# Reshaping a minibinder against a Vibrio Hpt domain

A phenylalanine on one helix of the target, an Hpt domain-containing protein from Vibrio, lay where two helices of a 92-residue minibinder came to rest. Every structure and binding outcome described here was computed, and none was measured.

Target sequence: MKKPNEDTCVIDYNEVLKRFDDDEHLTLNIIELFFNLTPSEIEEYRSGIKQKNIDKIKNHAHKIKSRLQFLGCFKAAQTFESIEYAAEDGVINWSQISLSMEQLEQLISSAELILKLRLTNE

Starting binder: NEIERRVDIYARALTRMYRAALRRLENQGPGFFDEDSVFSDDLFDDPDIREGFNEYEDAYDDGGDDDDDAEQFREIFIDLIRQLMEEYEARQ

Computed backbone of the complex, before any changes:
């Protein structure tokens, strides 16, 4: 039994659970918070990218990075850190931005699956 | 590795604060947390919540991060409280 995607951006529920003292209620609320709040943050991030607004890209990449670290998604957080660092130098890192968008899609889908499986007691 | 250690400290602080807030909600009802926001000063006078936030601040200062990280931690906690309030109201 190997994990399907060791380098992919999925939320490892058991890792998050351990980080929050095996408190399943808190863990699910943290993941639900990410799932409910991150879409609006992603919309602002995407808007900054479309406008080529360096400050907006930096600010929202920073906020998304911090949330991913909190969920233990450290590889995805490094992608956003690279984008933030480039933006501080006035540079838009398009290859990392493309990767970041794929990572966010995977993470949101992962959060949705976890919530459906564990809140509905399937 | 240093980032992961700091995040573990943040998670422990948030866990302590969350449990204290849940206890207050269950013991006192939703009246201590009103719709306009937010943190009341009474919430941060709770010893467990204050101690948890102090642990966060110690780890934050040691890491040298800016004020945006502290603001995000506070926003996460506030949003968790809002979720607890919604769950409480749904059960009435």
């Amino acid at each position: 039994m190997k994990k399907p995607n060791e380098d992919t951006c999925v939320i490892d529920y058991n890792e998050v659970l351990k980080r929050f003292d095996d408190d399943e209620h808190l863990t699910l609320n943290i993941i639900e918070l990410f799932f409910n709040l991150t879409p609006s943050e992603i919309e602002e991030y995407r808007s900054g990218i479309k406008q080529k607004n360096i400050d907006k890209i930096k600010n929202h990449a920073h906020k998304i990075k911090s949330r991913l670290q909190f969920l233990g998604c450290f590889k995805a957080a490094q992608t956003f850190e690279s984008i933030e660092y480039a933006a501080e130098d006035g540079v838009i890192n398009w290859s990392q931005i493309s990767l970041s968008m794929e990572q966010l899609e995977q993470l949101i889908s992962s959060a949705e699956l976890i919530l459906k499986l564990r809140l509905t007691n399937e | 590795n240093e980032i992961e250690r700091r995040v573990d400290i943040y998670a422990r602080a948030l866990t302590r604060m969350y449990r204290a807030a849940l206890r207050r909600l269950e013991n006192q009802g939703p009246g201590f947390f009103d719709e306009d926001s937010v943190f009341s000063d009474d919430l941060f006078d709770d010893p467990d919540i204050r101690e948890g936030f102090n642990e966060y601040e110690d780890a934050y200062d040691d890491g040298g991060d800016d004020d945006d990280d502290a603001e995000q931690f506070r926003e996460i906690f506030i949003d968790l409280i809002r979720q607890l309030m919604e769950e409480y109201e749904a059960r009435q």

That phenylalanine, F70, shared a hydrophobic surface with target F20, L26, I30 and L33, bordered by polar and charged residues. The binder met it with helix 1 (including positions 3 to 22) and helix 4 (including 66 to 88). Each variant was built on and compared with the reference, meaning the best design so far.

## 1. V7T/Q72D/Q83R

Binder V7 lay against target Q69 and F74, Q72 against K63, and Q83 hydrogen-bonded to the target backbone at N29 and L33. The computed call was better binding, and this variant became the reference.

T7 added contact with target F70, while D72 and R83 formed salt bridges with target R67 and E32. Binder E75 also paired with K63. Matching the border charges plausibly helped, though no substitution was tested alone.

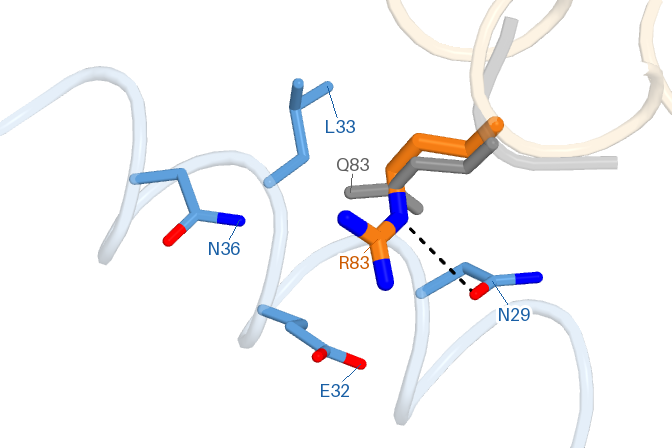
Q83R beside target N29, E32 and L33, with the old side chain gray, the new one orange and target residues blue. Only one of the repeated predictions is pictured each time, with dashes for its possible hydrogen bonds; only those that persist from model to model count as bonds in the text.

## 2. E4L/D72W

Binder E4 rested on target F74, and D72 paired with R67. On this binder, the substitutions were predicted to loosen binding, so they were dropped.

L4 still touched F74, and W72 lay against target R67 and F70. An aromatic contact may have been a poor replacement for the salt bridge. Binder A11 also lost contact with F70.

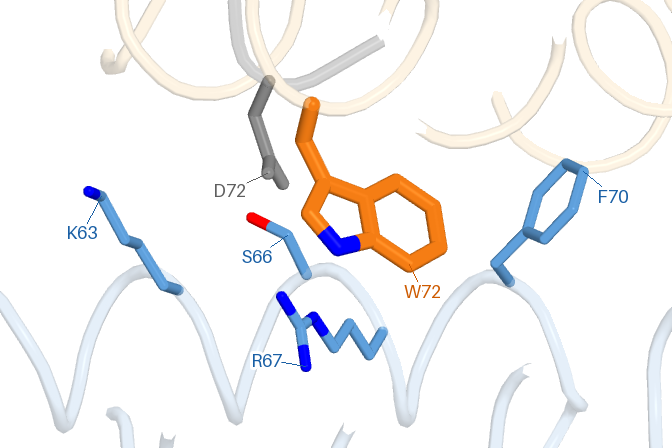
D72W with target K63, S66, R67 and F70.

## 3. D68A/R83Q

Binder D68 had no stable partner, whereas R83 engaged target N29 and E32. The variant was expected to keep about the affinity of the reference, which stayed in place.

A68 grazed target H62. Q83 gave up the salt bridge but bonded to the N29 backbone and touched L33, perhaps in compensation.

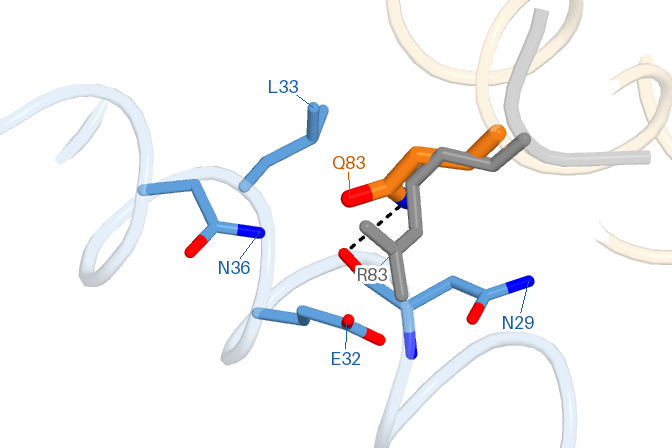
R83Q with target N29, E32, L33 and N36.

## 4. L22E/I76L/R83Q

Binder L22 made no lasting contact, I76 touched target F34, R67 and F70, and R83 held N29 and E32. Against the reference, predicted binding was essentially unchanged, and nothing was carried forward.

E22 hydrogen-bonded to target H25 but approached the like charge of D23. L76 retained only F70, Q83 touched N29 and L33, and the salt bridges from positions 72 and 83 disappeared. Gains may have offset losses.

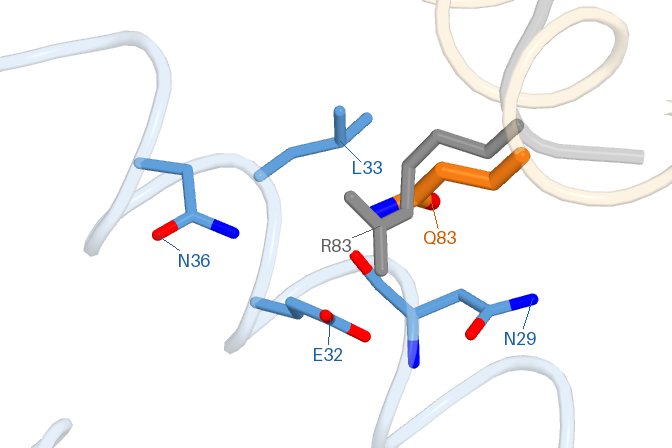
R83Q near target N29, E32 and L33.

## 5. D68A/E87Q

Binder D68 lacked a steady contact, and E87 hydrogen-bonded to target H25 and N29. After these substitutions, the binder was predicted to bind more tightly, and it became the reference.

A68 had no stable partner either, and Q87 kept both hydrogen bonds, so the contacts did not explain the gain. Removing negative charges from a very acidic binder may have eased repulsion or the cost of shedding water.

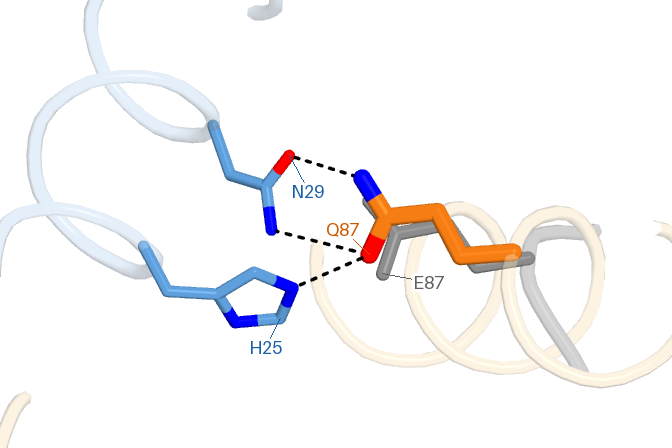
E87Q with target H25 and N29.

## 6. E4P/Y10F/T15V

Binder E4, Y10 and T15 touched target F74, F70 and L26, respectively. With these substitutions, the modelled complex seemed far more loosely bound, and the reference stood.

P4 only brushed F74, while F10 and V15 both reached target F20, and V15 also met D21. Binder T7 and A11 lost F70, and D72 lost its salt bridge. Proline can distort a helix, but any of these substitutions could have shifted the fit.

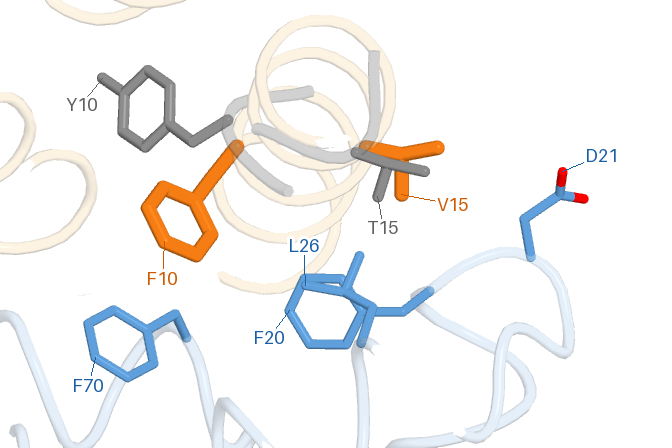
T15V and Y10F with target F20, D21, L26 and F70.

## 7. E4R/R19Y/F73M

Binder E4 and F73 touched target F74 and F70, and the binder's R19 formed salt bridges with D21 and D23. The variant was expected to lose affinity and was set aside.

R4 paired with target E15 but approached the target's own R19. Y19 offered only hydrogen bonds to the aspartates, and M73 scarcely reached F70. Lost charge pairing and lost aromatic packing were both plausible causes.

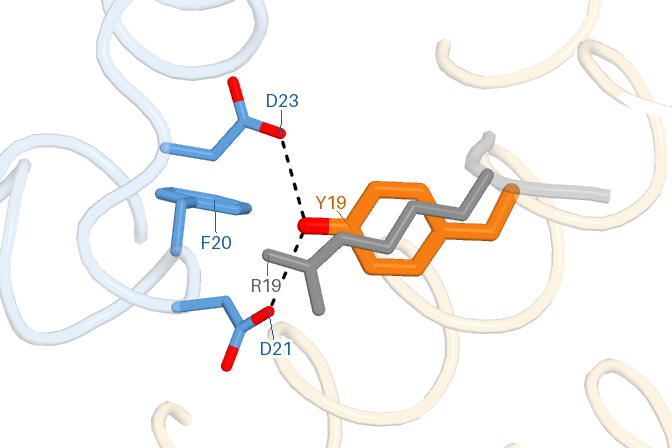
Binder R19Y with target F20, D21 and D23.

## 8. T7I/D66P/Y88H

Binder T7 touched target Q69, F70 and F74, while D66 and Y88 had no regular partners. Relative to the reference, computed binding was about the same, and the substitutions were not kept.

I7 exchanged F74 for target R19, apparently an even trade. P66 and H88 remained without stable target contacts.

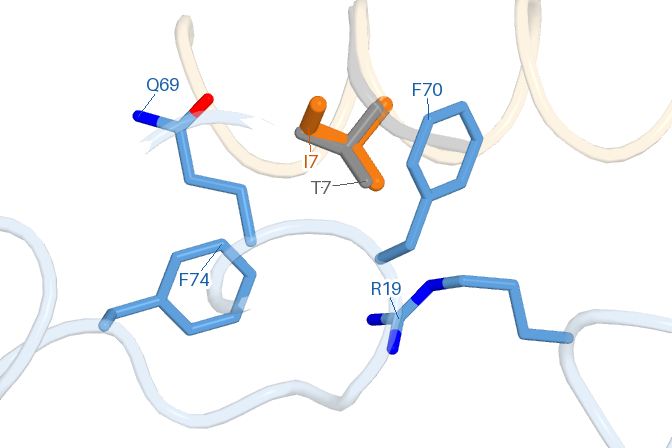
T7I with target R19, Q69, F70 and F74.

## 9. D41L/I76L/R83Q

Binder D41, in helix 2, had no steady target contact. I76 touched target F34 and R67, and R83 engaged N29 and E32. The predicted call was worse binding, leaving the reference unchanged.

L41 found no partner, L76 traded F34 for F70, and Q83 lost the E32 salt bridge. Target R67 switched from binder D72 to D79. Since I76L/R83Q had been tolerated in variant 4, the accompanying substitutions or the newer reference probably mattered.

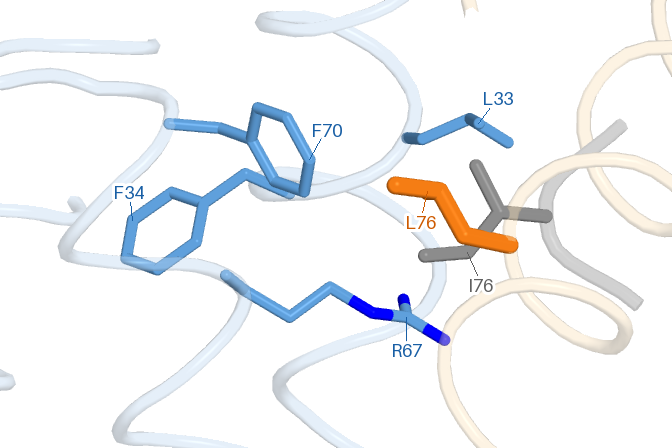
I76L with target L33, F34, R67 and F70.

## 10. E4Q/R19V/L80M

Binder E4 touched target F74, binder R19 paired with D21 and D23, and L80 nestled among L26, N29, I30 and L33. For this combination, the prediction was much looser binding, and it was discarded.

Q4 hydrogen-bonded to target E15, V19 had no lasting contact, and M80 merely skimmed I30 and L33. Losing a charged anchor and a hydrophobic one together could explain the large drop.

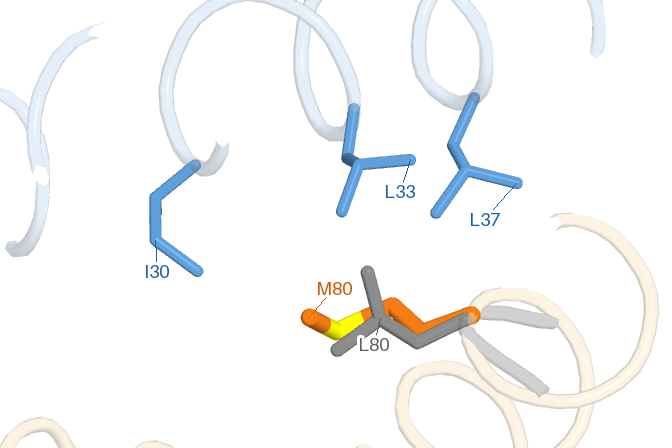
L80M with target I30, L33 and L37, with the old binder laid onto the new pose.

## 11. L14F/F73M/D79Q

Binder L14 lightly touched target F20 and I30, F73 lay on F70, and D79 on L33. The variant was expected to lose much affinity and was not adopted.

F14 pressed against target L26, I30 and F70, M73 lost contact, and Q79 moved to L37. Binder A11 lost F70, and Y18 its bond to N29. The larger ring may have wedged helix 1 out of position.

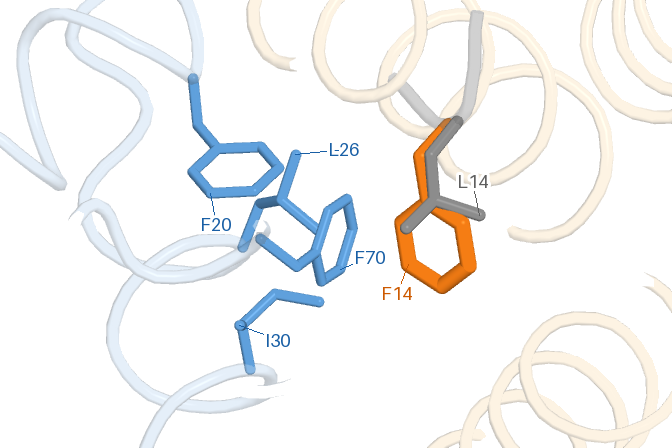
L14F with target F20, L26, I30 and F70.

## 12. Y10M/D72V

Binder Y10 rested on target F70, and D72 paired with R67. Compared with the reference, this was predicted to be a poorer binder, so it was dropped.

M10 retained F70, and V72 touched target K63 and S66. Binder D79 took over the R67 salt bridge. As in variant 2, removing the aspartate may have been costly, although losing the tyrosine ring could also have contributed.

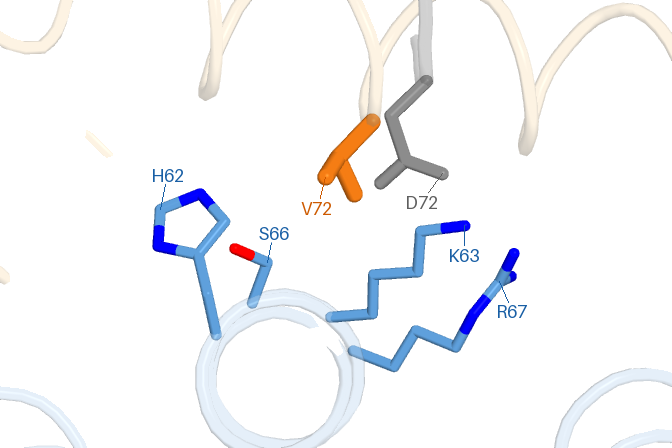
D72V with target H62, K63, S66 and R67.

## 13. A11K/R83Y

Binder A11 fitted against target R19, F20 and F70, while R83 held N29 and E32. After these substitutions, predicted binding was far looser, and the reference was retained.

The binder could not be placed reliably, so no new contacts could be read. A long, positive lysine may have been hard to accommodate beside target R19, but R83Y could not be excluded as a cause.

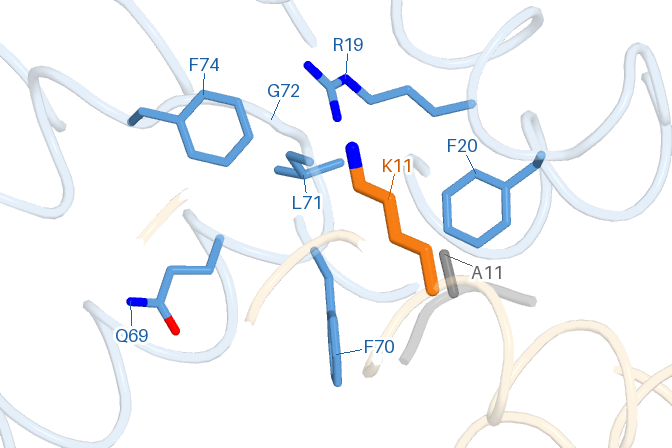
A11K with target R19, F20, Q69, F70 and F74.

## 14. E4R/Y18L

Binder E4 touched target F74, and Y18 lay on L26 while hydrogen-bonding to H25 and N29. With this pair, the computed complex seemed much more loosely bound, and neither substitution was kept.

R4 again sat near target E15 and R19. L18 retained L26, but its side chain could make no hydrogen bonds, a likely source of the loss. Binder F73 also came away from F70.

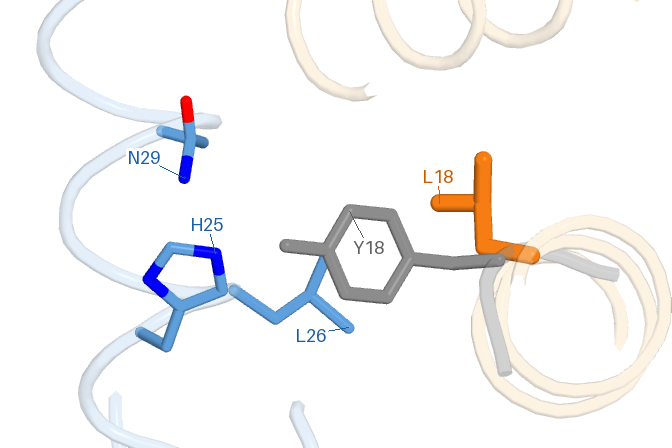
Y18L with target H25, L26 and N29.

## 15. T7I/Y18F/P30A

Binder T7 touched target Q69, F70 and F74, Y18 bonded to H25 and N29, and the loop residue P30 had no stable partner. The computed call was worse binding, and the reference stayed.

I7 behaved as in variant 8, and A30 made no steady contact. F18 touched target H25 and L26 without hydrogen bonds. The earlier tolerance of T7I pointed toward the missing hydroxyl, without isolating it.

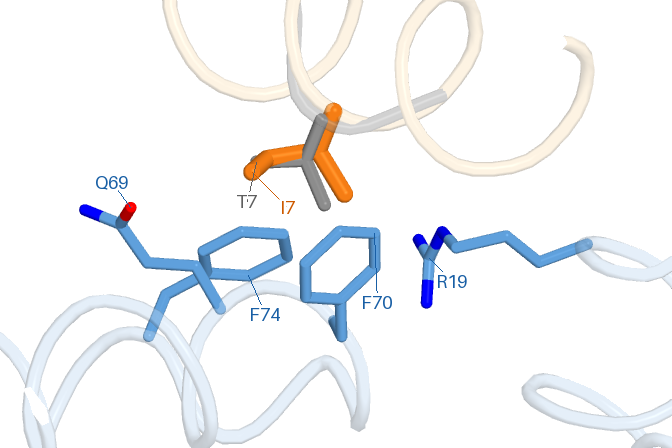
T7I beside target R19, Q69, F70 and F74.

## 16. Y10I/L14F

Binder Y10 lay on target F70, and L14 brushed F20 and I30. On this binder, the pair was predicted to loosen binding greatly and was not carried forward.

I10 kept F70, and F14 met target F20, L26, I30 and F70, but binder T7 and A11 lost F70. The resemblance to variant 11 suggested that bulk at position 14 displaced its neighbours.

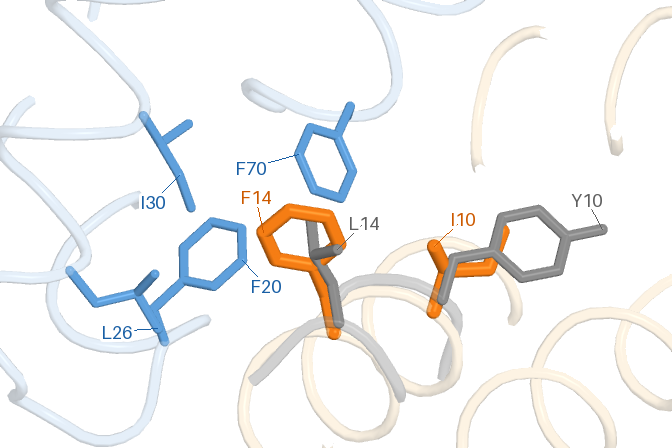
L14F and Y10I with target F20, L26, I30 and F70.

## The final design and what the target wanted

The best design was variant 5, carrying V7T/D68A/Q72D/Q83R/E87Q relative to the start. It was predicted to bind far better than the starting binder, with a confidently modelled interface.

Final binder: NEIERRTDIYARALTRMYRAALRRLENQGPGFFDEDSVFSDDLFDDPDIREGFNEYEDAYDDGGDDDADAEDFREIFIDLIRRLMEQYEARQ

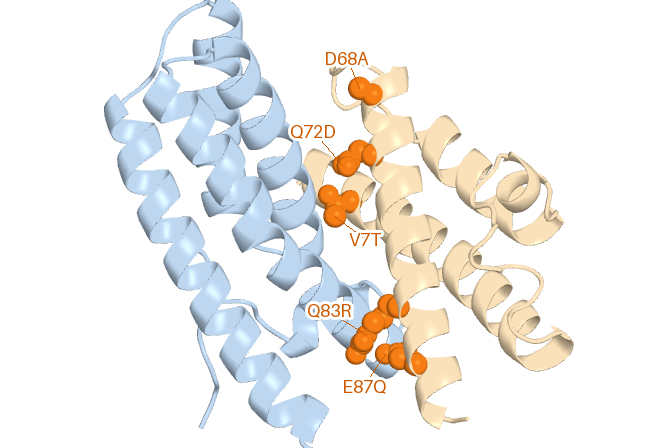
The final complex, with the target pale blue, the binder pale orange and side chains that differ from the start as orange spheres.

Because substitutions always came in groups, preferences at single positions remained inferences. At the hydrophobic centre, the predictions favored aromatic Y10 and F73 against target F70, a small A11 beside it, and L80 among target L26, I30 and L33.

Around the border, they favored complementary charges: binder R19 for target D21 and D23, D72 for R67, and R83 for E32, although glutamine at 83 was sometimes tolerated. Target H25 and N29 were best served by neutral hydrogen-bonding partners, Y18 and Q87. Binder position 7 accepted threonine or isoleucine.

The predictions disfavored variants that enlarged binder positions 11 or 14, put methionine at 73 or 80, removed the hydroxyl at 18, or neutralized 19 or 72. Added packing did not improve predicted binding when it came with the loss of contact between binder A11 and target F70.